# Designing an antibody Fv against XisI

The target was the XisI protein from Bacteroidota: MAKALKYEKAIINFLNEYSQIKPYGFKNVNNQVIIDKKNQHYQLIRVGWHERKHVHYAVFHFDIIDGKIWIQQNRTDRPVVDELVELGIPEKDIVVACFTPVEMPEQAAA

The starting Fv, numbered sequentially along each chain, was: VH: QVQLVESGPGRVKPSQTLSLTCTVSGDSISNGGYSQNWIRQPAGKELEWIGRISYRGYTSYNPSLKSRVTISVDRSKNEFSLTLNSVTAADTAVYFCGRSFDDGSFAYWGQGTLVTVSS VL: AIQMTQSPSTLSASVGDRVTITCRASQDLSLQLAWYQQKPGKAPKLLIYDASNLESGVPTRFSGSGSGTEFTLTISSLQPDDFASYYCQQGVYYSTFGRGTKVEIK

Predicted complex (target, then binder):
Amino acid sequence: MAKALKYEKAIINFLNEYSQIKPYGFKNVNNQVIIDKKNQHYQLIRVGWHERKHVHYAVFHFDIIDGKIWIQQNRTDRPVVDELVELGIPEKDIVVACFTPVEMPEQAAA
Amino acid sequence: QVQLVESGPGRVKPSQTLSLTCTVSGDSISNGGYSQNWIRQPAGKELEWIGRISYRGYTSYNPSLKSRVTISVDRSKNEFSLTLNSVTAADTAVYFCGRSFDDGSFAYWGQGTLVTVSS
Amino acid sequence: AIQMTQSPSTLSASVGDRVTITCRASQDLSLQLAWYQQKPGKAPKLLIYDASNLESGVPTRFSGSGSGTEFTLTISSLQPDDFASYYCQQGVYYSTFGRGTKVEIK
Repeated sequence: MAKALKYEKAIINFLNEYSQIKPYGFKNVNNQVIIDKKNQHYQLIRVGWHERKHVHYAVFHFDIIDGKIWIQQNRTDRPVVDELVELGIPEKDIVVACFTPVEMPEQAAA
Repeated sequence: QVQLVESGPGRVKPSQTLSLTCTVSGDSISNGGYSQNWIRQPAGKELEWIGRISYRGYTSYNPSLKSRVTISVDRSKNEFSLTLNSVTAADTAVYFCGRSFDDGSFAYWGQGTLVTVSS
Repeated sequence: AIQMTQSPSTLSASVGDRVTITCRASQDLSLQLAWYQQKPGKAPKLLIYDASNLESGVPTRFSGSGSGTEFTLTISSLQPDDFASYYCQQGVYYSTFGRGTKVEIK
């Protein structure tokens, strides 16, 4: 409840701040923050065109699952775990799920 | 436009501390689009990434060097520094500072400075 | 850490040849792979970022391709200025360089 709202606020603030950083070398590519508060999915994506190359990928993807932050994607050099810990989030509540296979908890159908 | 220049002693005695400074001109080291890095290359050998410091001050180090390395910033001088403790002859190399975007690519490099570790 | 296997280690070629250098990663990088050129006594120069994006000022005879774990740098018609060493690199968490490919005149 309050813990999940704290984690959500930290994620949204991080994504909004990061979205202000323009992608290197991509002239017609933008950052977009996509927030699904109901299902607790949070993304920053890059979308557009570099010359004739279509660009569409997740830079960051966070989920909140059973009171834990899941880092489903980090395509940056940012040490996101360390940054979240400095914000007061216990390391035990952070799951790095983007480097090696991690089994996600089963979710009920909506 | 953006330029990086390494400075520091060209010779360091074994067991002592290697210290280098990279001076950045043409842009702020606080620009959130970039991280500052140190890379080295022994003569005729491969490039080895030493570590980086993000615009927010978070560091990441090559695990093989982590116990001996410190990277820091001086925002007032627009500089960042490398400290490598307990050097040996194996630390003799050309040391480059480099500036990376968040995908880790190095768009900007200093020209490099040779550091020789010898008695 | 992610390991980068670069091949060949040395390549002999003539002006006008098509040159291909391969880099393999121990993990899926998606498109996050860069290529550099280095001449003796000089710092590396970025050629390609994001697997296939040509850095500003780099001649169009250079191209990059691949995704995931296998990437290729191609020089379509080798010029005298292209005799150098070439490195692939990824840098998302720990930066890792390939061991390099020296392109020599033959």

All structures and binding effects described here are computed predictions, and none was measured.

## The rim at target Ile21 and Lys53, and the centre at Asp77

Round 1 paired heavy G32D with light N53S, and predicted affinity was far lower. Heavy Gly32 had only grazed target Ile21, whereas light Asn53 had rested against target Phe26 and His50 and hydrogen-bonded to Lys53. The mutant could not be placed reliably on the target, so its contacts offered no explanation. The starting design remained the template, the best design so far and the basis for the next mutations.

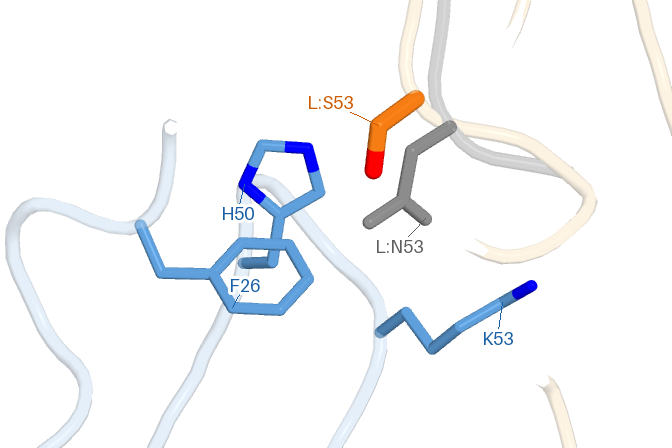
Light N53S is shown with target Phe26, His50 and Lys53, with the old side chain gray, the new one orange and target residues blue. Here and below, any dashes link polar atoms that lie close in one sampled model; some don't hold up in repeat predictions, and the text doesn't count them.

In round 2, heavy D102E with light L29V and Y93K gave lower predicted affinity. Heavy Asp102 had formed a salt bridge to target Arg46, a hydrogen bond to Tyr18 and a backbone-to-backbone hydrogen bond with Asp77. The longer glutamate kept these bonds but stopped packing against Tyr18. Heavy Phe101 lost target Ile21 and Pro23, and light Tyr49 lost its bond to the target Gly25 backbone. Neither new light residue made a steady contact.

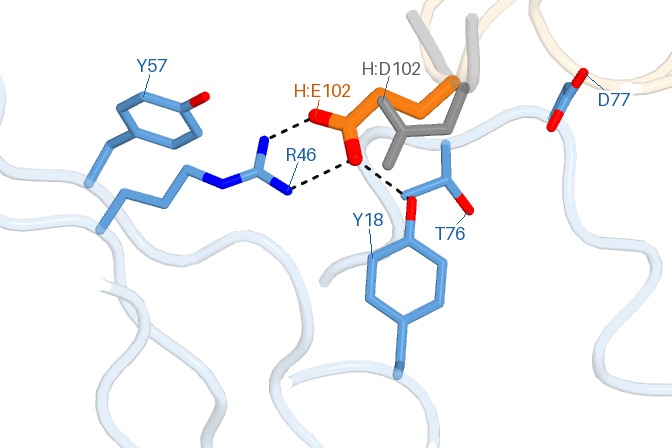
Heavy D102E is shown with target Tyr18, Arg46, Thr76 and Asp77.

Round 3 introduced heavy G32L and G33H with light S52N, and predicted affinity was again lower. The side chains replacing the glycines both packed against target Ile21, and light Asn52 kept serine's hydrogen bond to target Lys53. However, heavy Tyr55 lost target Arg78 and heavy Tyr58 lost target Pro79. Added bulk in one loop may have displaced its neighbour.

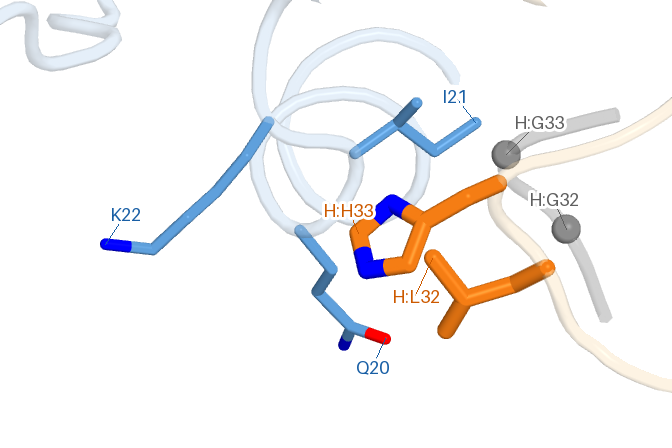
Heavy G32L and G33H appear beside target Gln20, Ile21 and Lys22.

Heavy Y55H and D102E, in round 4, left predicted affinity about the same. Histidine still lay against target Arg78 but lacked tyrosine's hydrogen bond, while glutamate preserved the bonds to target Tyr18, Arg46 and Asp77. Heavy Phe101 and light Tyr49 lost the same contacts as in round 2, so those losses alone did not explain the earlier decline.

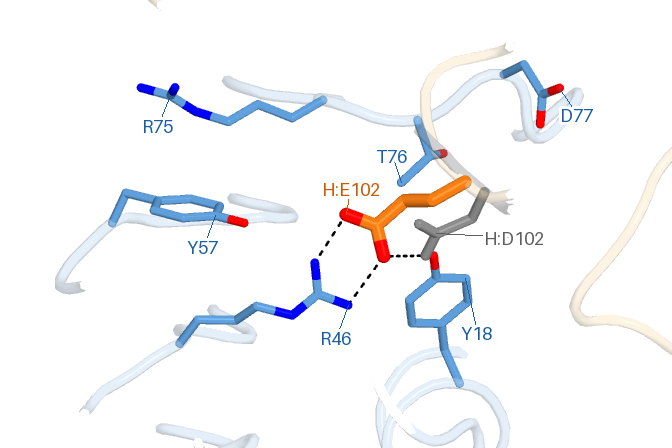
Heavy D102E is drawn among target Tyr18, Arg46, Arg75, Thr76 and Asp77.

Round 5 combined heavy R56K and D102E, with essentially no change in predicted affinity. Lysine, like arginine, formed a salt bridge to target Glu17 while sitting near the positive Arg78. Glutamate reproduced aspartate's contacts. Both mutations conserved charge, which probably made them tolerable, but neither was carried forward.

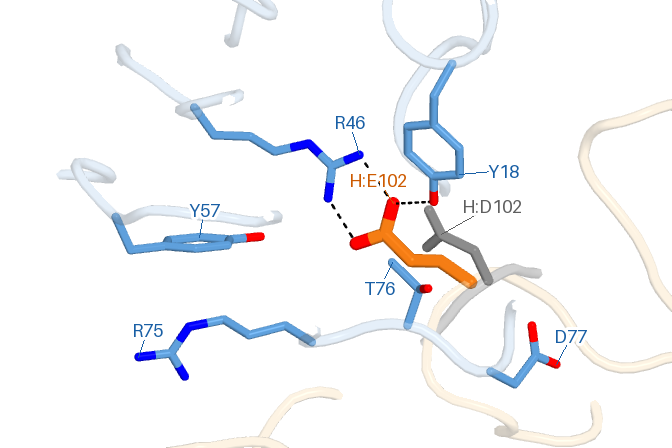
Target Tyr18, Arg46, Thr76 and Asp77 are drawn around heavy D102E.

## Target Arg78, Pro79 and their surroundings

Round 6 tried heavy Y55A and Y58T, and predicted affinity held about level. Alanine gave up target Arg78, and threonine kept target Pro79 but no longer reached Glu83 or Glu86. Neither aromatic ring therefore seemed essential, despite the contacts each had made.

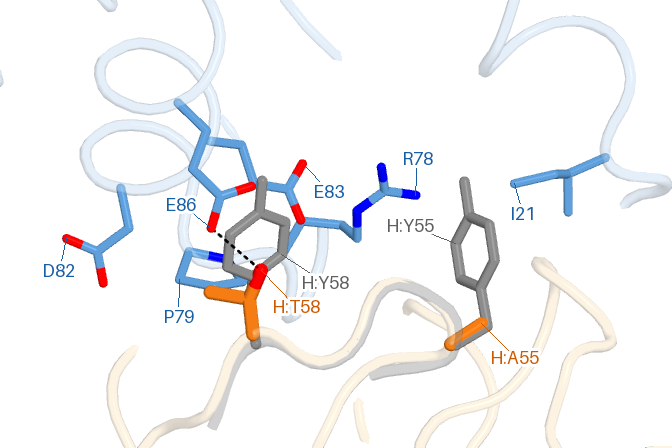
Heavy Y55A and Y58T are shown with target Arg78, Pro79, Glu83 and Glu86.

With heavy G32P and Y58L and light S30N in round 7, predicted affinity was higher, and this design became the template. Heavy Pro32 packed against target Ile21, and its backbone hydrogen-bonded to Arg78. Heavy Leu58 lost tyrosine's hydrogen bond to target Glu86 but lay across Pro79, Asp82, Glu83 and Glu86. Light Asn30 settled against target Arg75, which serine had only brushed. Proline can stiffen a loop, and leucine can cover the nonpolar parts of acidic side chains, but no single mutation could be given the credit.

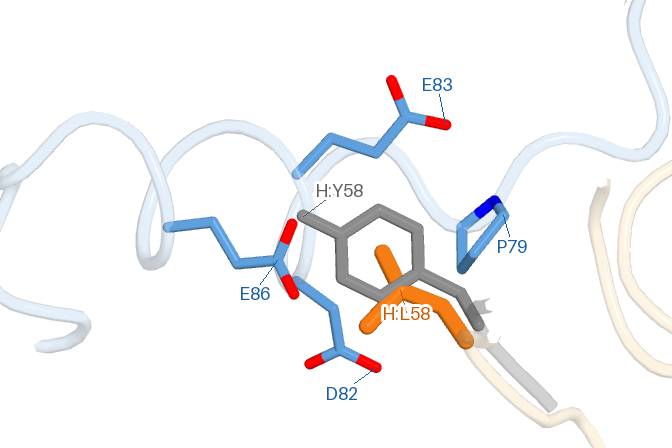
Heavy Y58L appears with target Pro79, Asp82, Glu83 and Glu86.

Round 8 made heavy D102N and light Y49E, giving much lower predicted affinity. Neutral asparagine retained the backbone bond with target Asp77 but lost the Arg46 salt bridge and the Tyr18 hydrogen bond. Light Glu49 still touched target Tyr24 but lost Gly25. The whole binder shifted, and the new contacts of heavy Pro32 disappeared. Because glutamate had been tolerated at heavy 102, loss of charge was a plausible cause, though removing the light-chain ring may also have mattered.

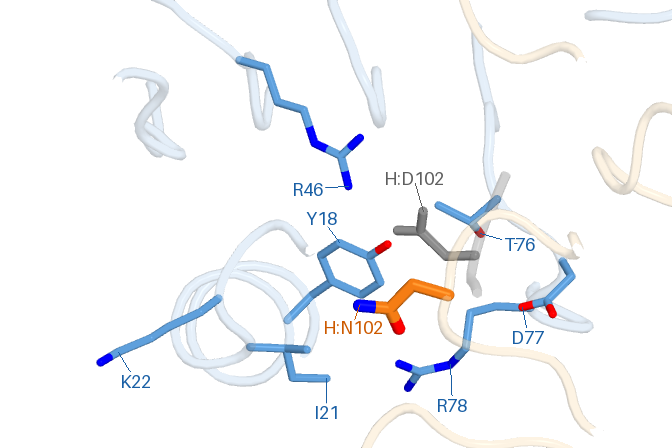
Heavy D102N is shown with target Tyr18, Arg46, Asp77 and Arg78.

Heavy Y55H and light L31T, in round 9, produced higher predicted affinity, and both entered the template. The mutated sites did little to explain this: heavy His55 only skimmed target Arg78, as tyrosine had by then, and light Thr31 lacked even leucine's faint contact with target Lys53. Elsewhere, light Val92 gained target Phe99, and heavy Asp102 exchanged its contacts with target Tyr18 for a hydrogen bond to the Tyr24 backbone. The benefit may have been indirect.

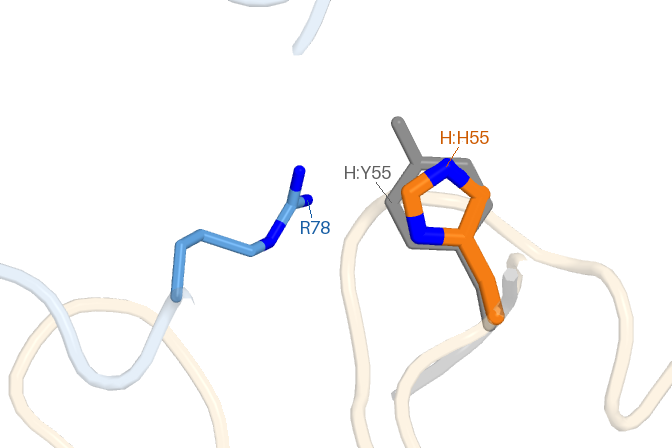
Heavy Y55H is drawn beside target Arg78.

Round 10 brought heavy S54G, L58A and D103G, and predicted affinity came out lower. Heavy Gly54 lost serine's contact with target Pro79, and heavy Ala58 scarcely reached the patch leucine had covered. Heavy 103 had only marginal contacts before and after. Farther away, light Asp50 lost its bonds to target Lys53. Reduced packing may have contributed, although the tolerance of threonine at heavy 58 in round 6 argued against size alone.

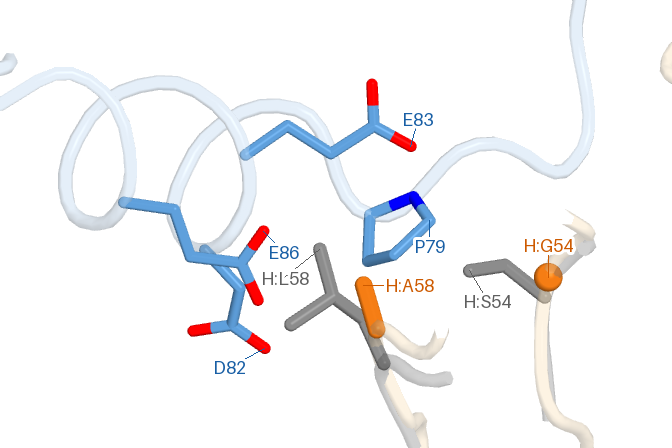
Heavy S54G and L58A are shown with target Pro79, Asp82, Glu83 and Glu86.

## Target Arg75, Phe99 and the acidic helices

In round 11, light N30D, V92Y and Y93E made no clear difference to predicted affinity. Light Asp30 added a salt bridge to target Arg75, but light Tyr92 kept only target Phe99, losing valine's contacts with Arg75 and Thr76. Light Glu93 traded target Phe99 for Pro79 and came near the similarly charged Asp82. Gains and losses may have cancelled, and the template stood.

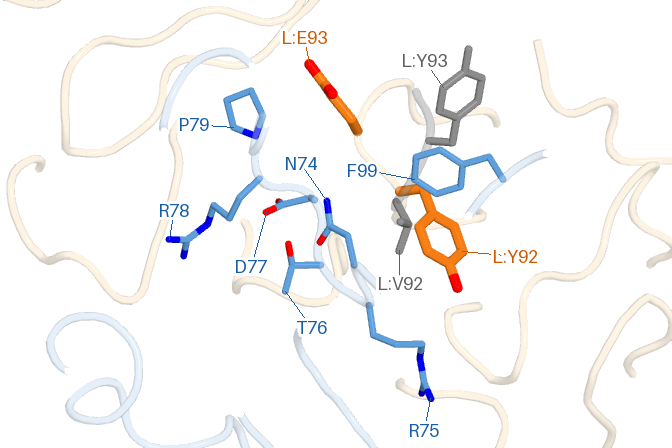
Light V92Y and Y93E appear with target Arg75, Thr76, Pro79 and Phe99.

Round 12 tested heavy R52K, R56K and F101R, and predicted affinity was far lower. Heavy Lys52 kept the bond to the target Asp77 backbone and added a salt bridge, while heavy Lys56 paired with target Glu17 instead of Glu86. Heavy Arg101 still lay against target Tyr24, but heavy Asp102 and Ala107 lost their contacts with it. R56K had been tolerated earlier, so suspicion fell on the other mutations. A charge in place of phenylalanine may have disturbed the packing around target Tyr24, though R52K could not be excluded.

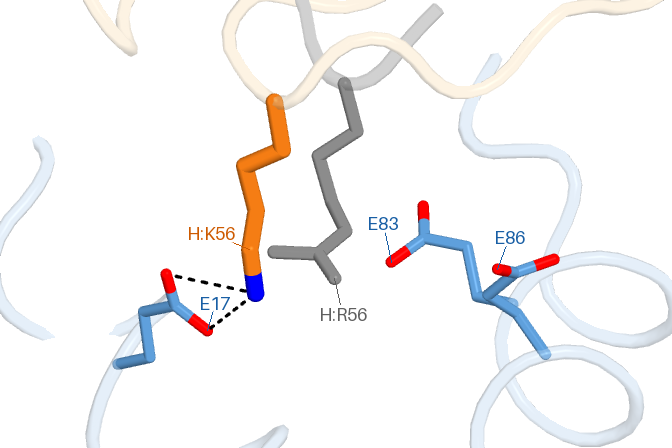
Heavy R56K is shown with target Glu17, Glu83 and Glu86.

After heavy R56Q and light Y93H in round 13, predicted affinity was about unchanged. Glutamine replaced the salt bridge to target Glu86 with packing against Glu83, and histidine kept a ring against target Phe99. The charge at heavy 56 thus appeared dispensable.

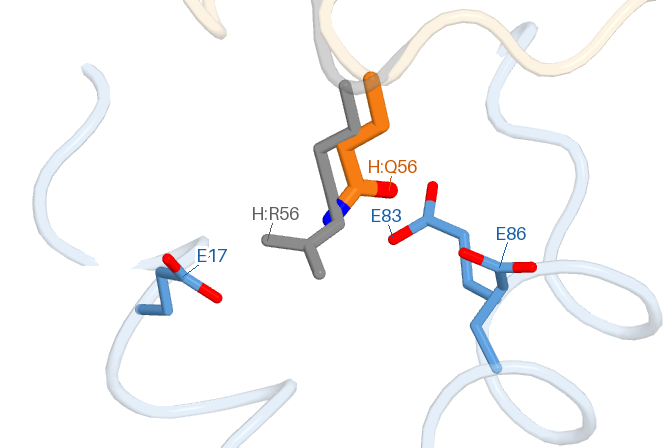
Heavy R56Q is drawn with target Glu17, Glu83 and Glu86.

## The light chain against target Tyr24, Lys53 and Arg75

Round 14 combined heavy L58H with light Y49H and E55D, resulting in lower predicted affinity. Heavy His58 hydrogen-bonded to target Glu86 but covered less of the helix than leucine. Light His49 and Asp55 both stopped packing against target Tyr24, although aspartate kept the hydrogen bond. The smaller side chains probably enclosed that ring less well.

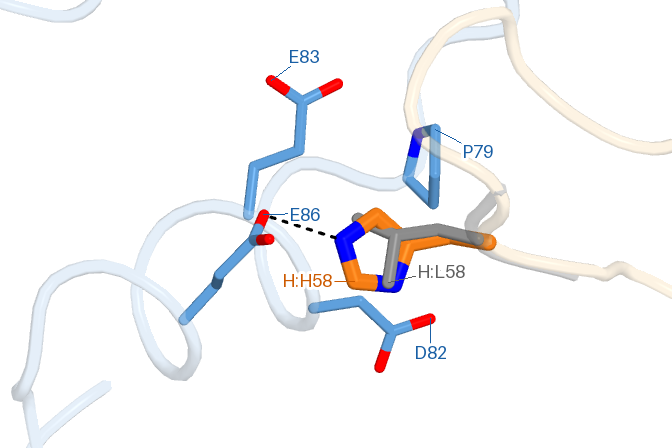
Heavy L58H appears beside target Pro79, Asp82, Glu83 and Glu86.

Heavy D102E and light V92A, in round 15, also gave lower predicted affinity. Glutamate held target Arg46 and Asp77 but lost the Tyr24 backbone. Alanine surrendered valine's packing against target Arg75, Thr76 and Phe99, and light Asp50 lost its bonds to target Lys53. Earlier tolerance of D102E pointed toward V92A, although that tolerance was seen on a different template.

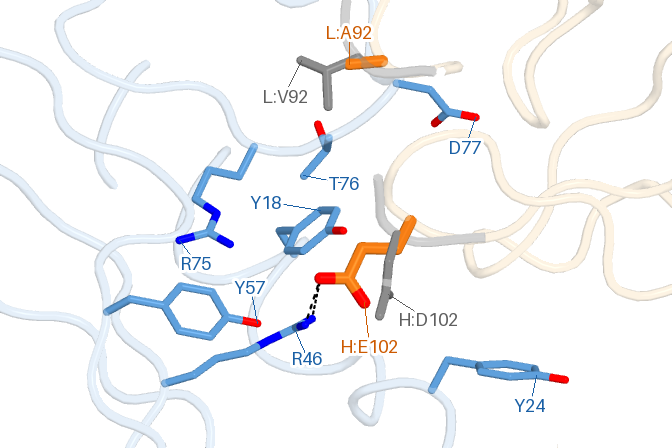
Heavy D102E and light V92A are shown with target Tyr24, Arg46, Arg75, Thr76 and Asp77.

Round 16 introduced light N53D and E55Y, and predicted affinity was lower than the template's. Aspartate formed a salt bridge to target Lys53 but lost asparagine's contact with His50, and light Ser52 stopped bonding to that lysine. Light Tyr55 lay against target Tyr24 without glutamate's hydrogen bond. The new charge pair apparently did not make up for these losses.

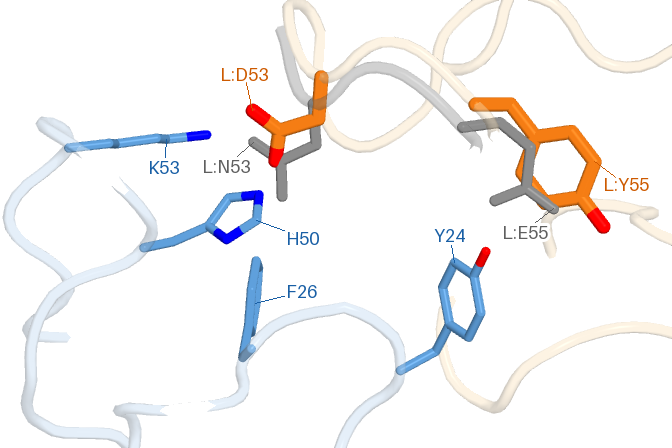
Light N53D and E55Y are drawn with target Tyr24, Phe26, His50 and Lys53.

## The whole interface

The best design was the template from round 9, with higher predicted affinity than the start and a confidently modelled interface. It carried heavy G32P, Y55H and Y58L and light S30N and L31T.

Its sequence was: VH: QVQLVESGPGRVKPSQTLSLTCTVSGDSISNPGYSQNWIRQPAGKELEWIGRISHRGLTSYNPSLKSRVTISVDRSKNEFSLTLNSVTAADTAVYFCGRSFDDGSFAYWGQGTLVTVSS VL: AIQMTQSPSTLSASVGDRVTITCRASQDLNTQLAWYQQKPGKAPKLLIYDASNLESGVPTRFSGSGSGTEFTLTISSLQPDDFASYYCQQGVYYSTFGRGTKVEIK

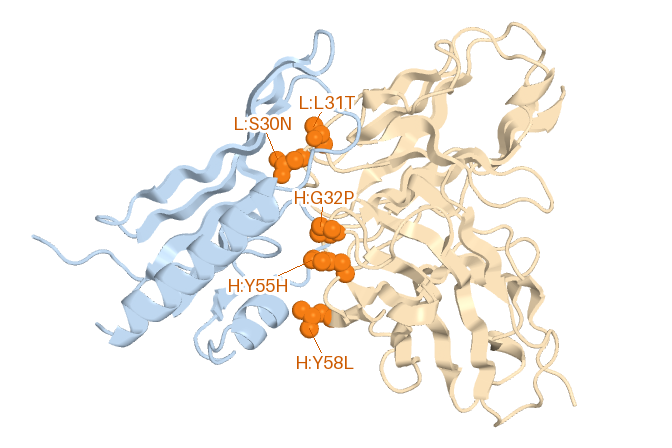
The final complex is shown with the target pale blue, the binder pale orange and the side chains that differ from the start as orange spheres.

The predictions favored an acidic residue at heavy 102, paired with target Arg46 and bonded through its backbone to Asp77, which heavy Arg52 also held. Around target Tyr24 they favored aromatic rings at heavy 101 and light 49, with a hydrogen-bonding glutamate at light 55. Light Asp50, Ser52 and Asn53 supplied polar partners for target Lys53. The preferred packing came from proline at heavy 32 against target Ile21, leucine at heavy 58 over target Pro79 and the adjacent helix, and light Asn30 and Val92 against target Arg75.

Heavy 55 and 56 and light 93 accepted varied side chains. The predictions disfavored designs that neutralized heavy 102, put a charge at heavy 32, heavy 101 or light 49, enlarged heavy 32 and 33 together, replaced light Asn53, or trimmed heavy 58 or light 92 to alanine. Because mutations always came in groups, each of these preferences remained an inference.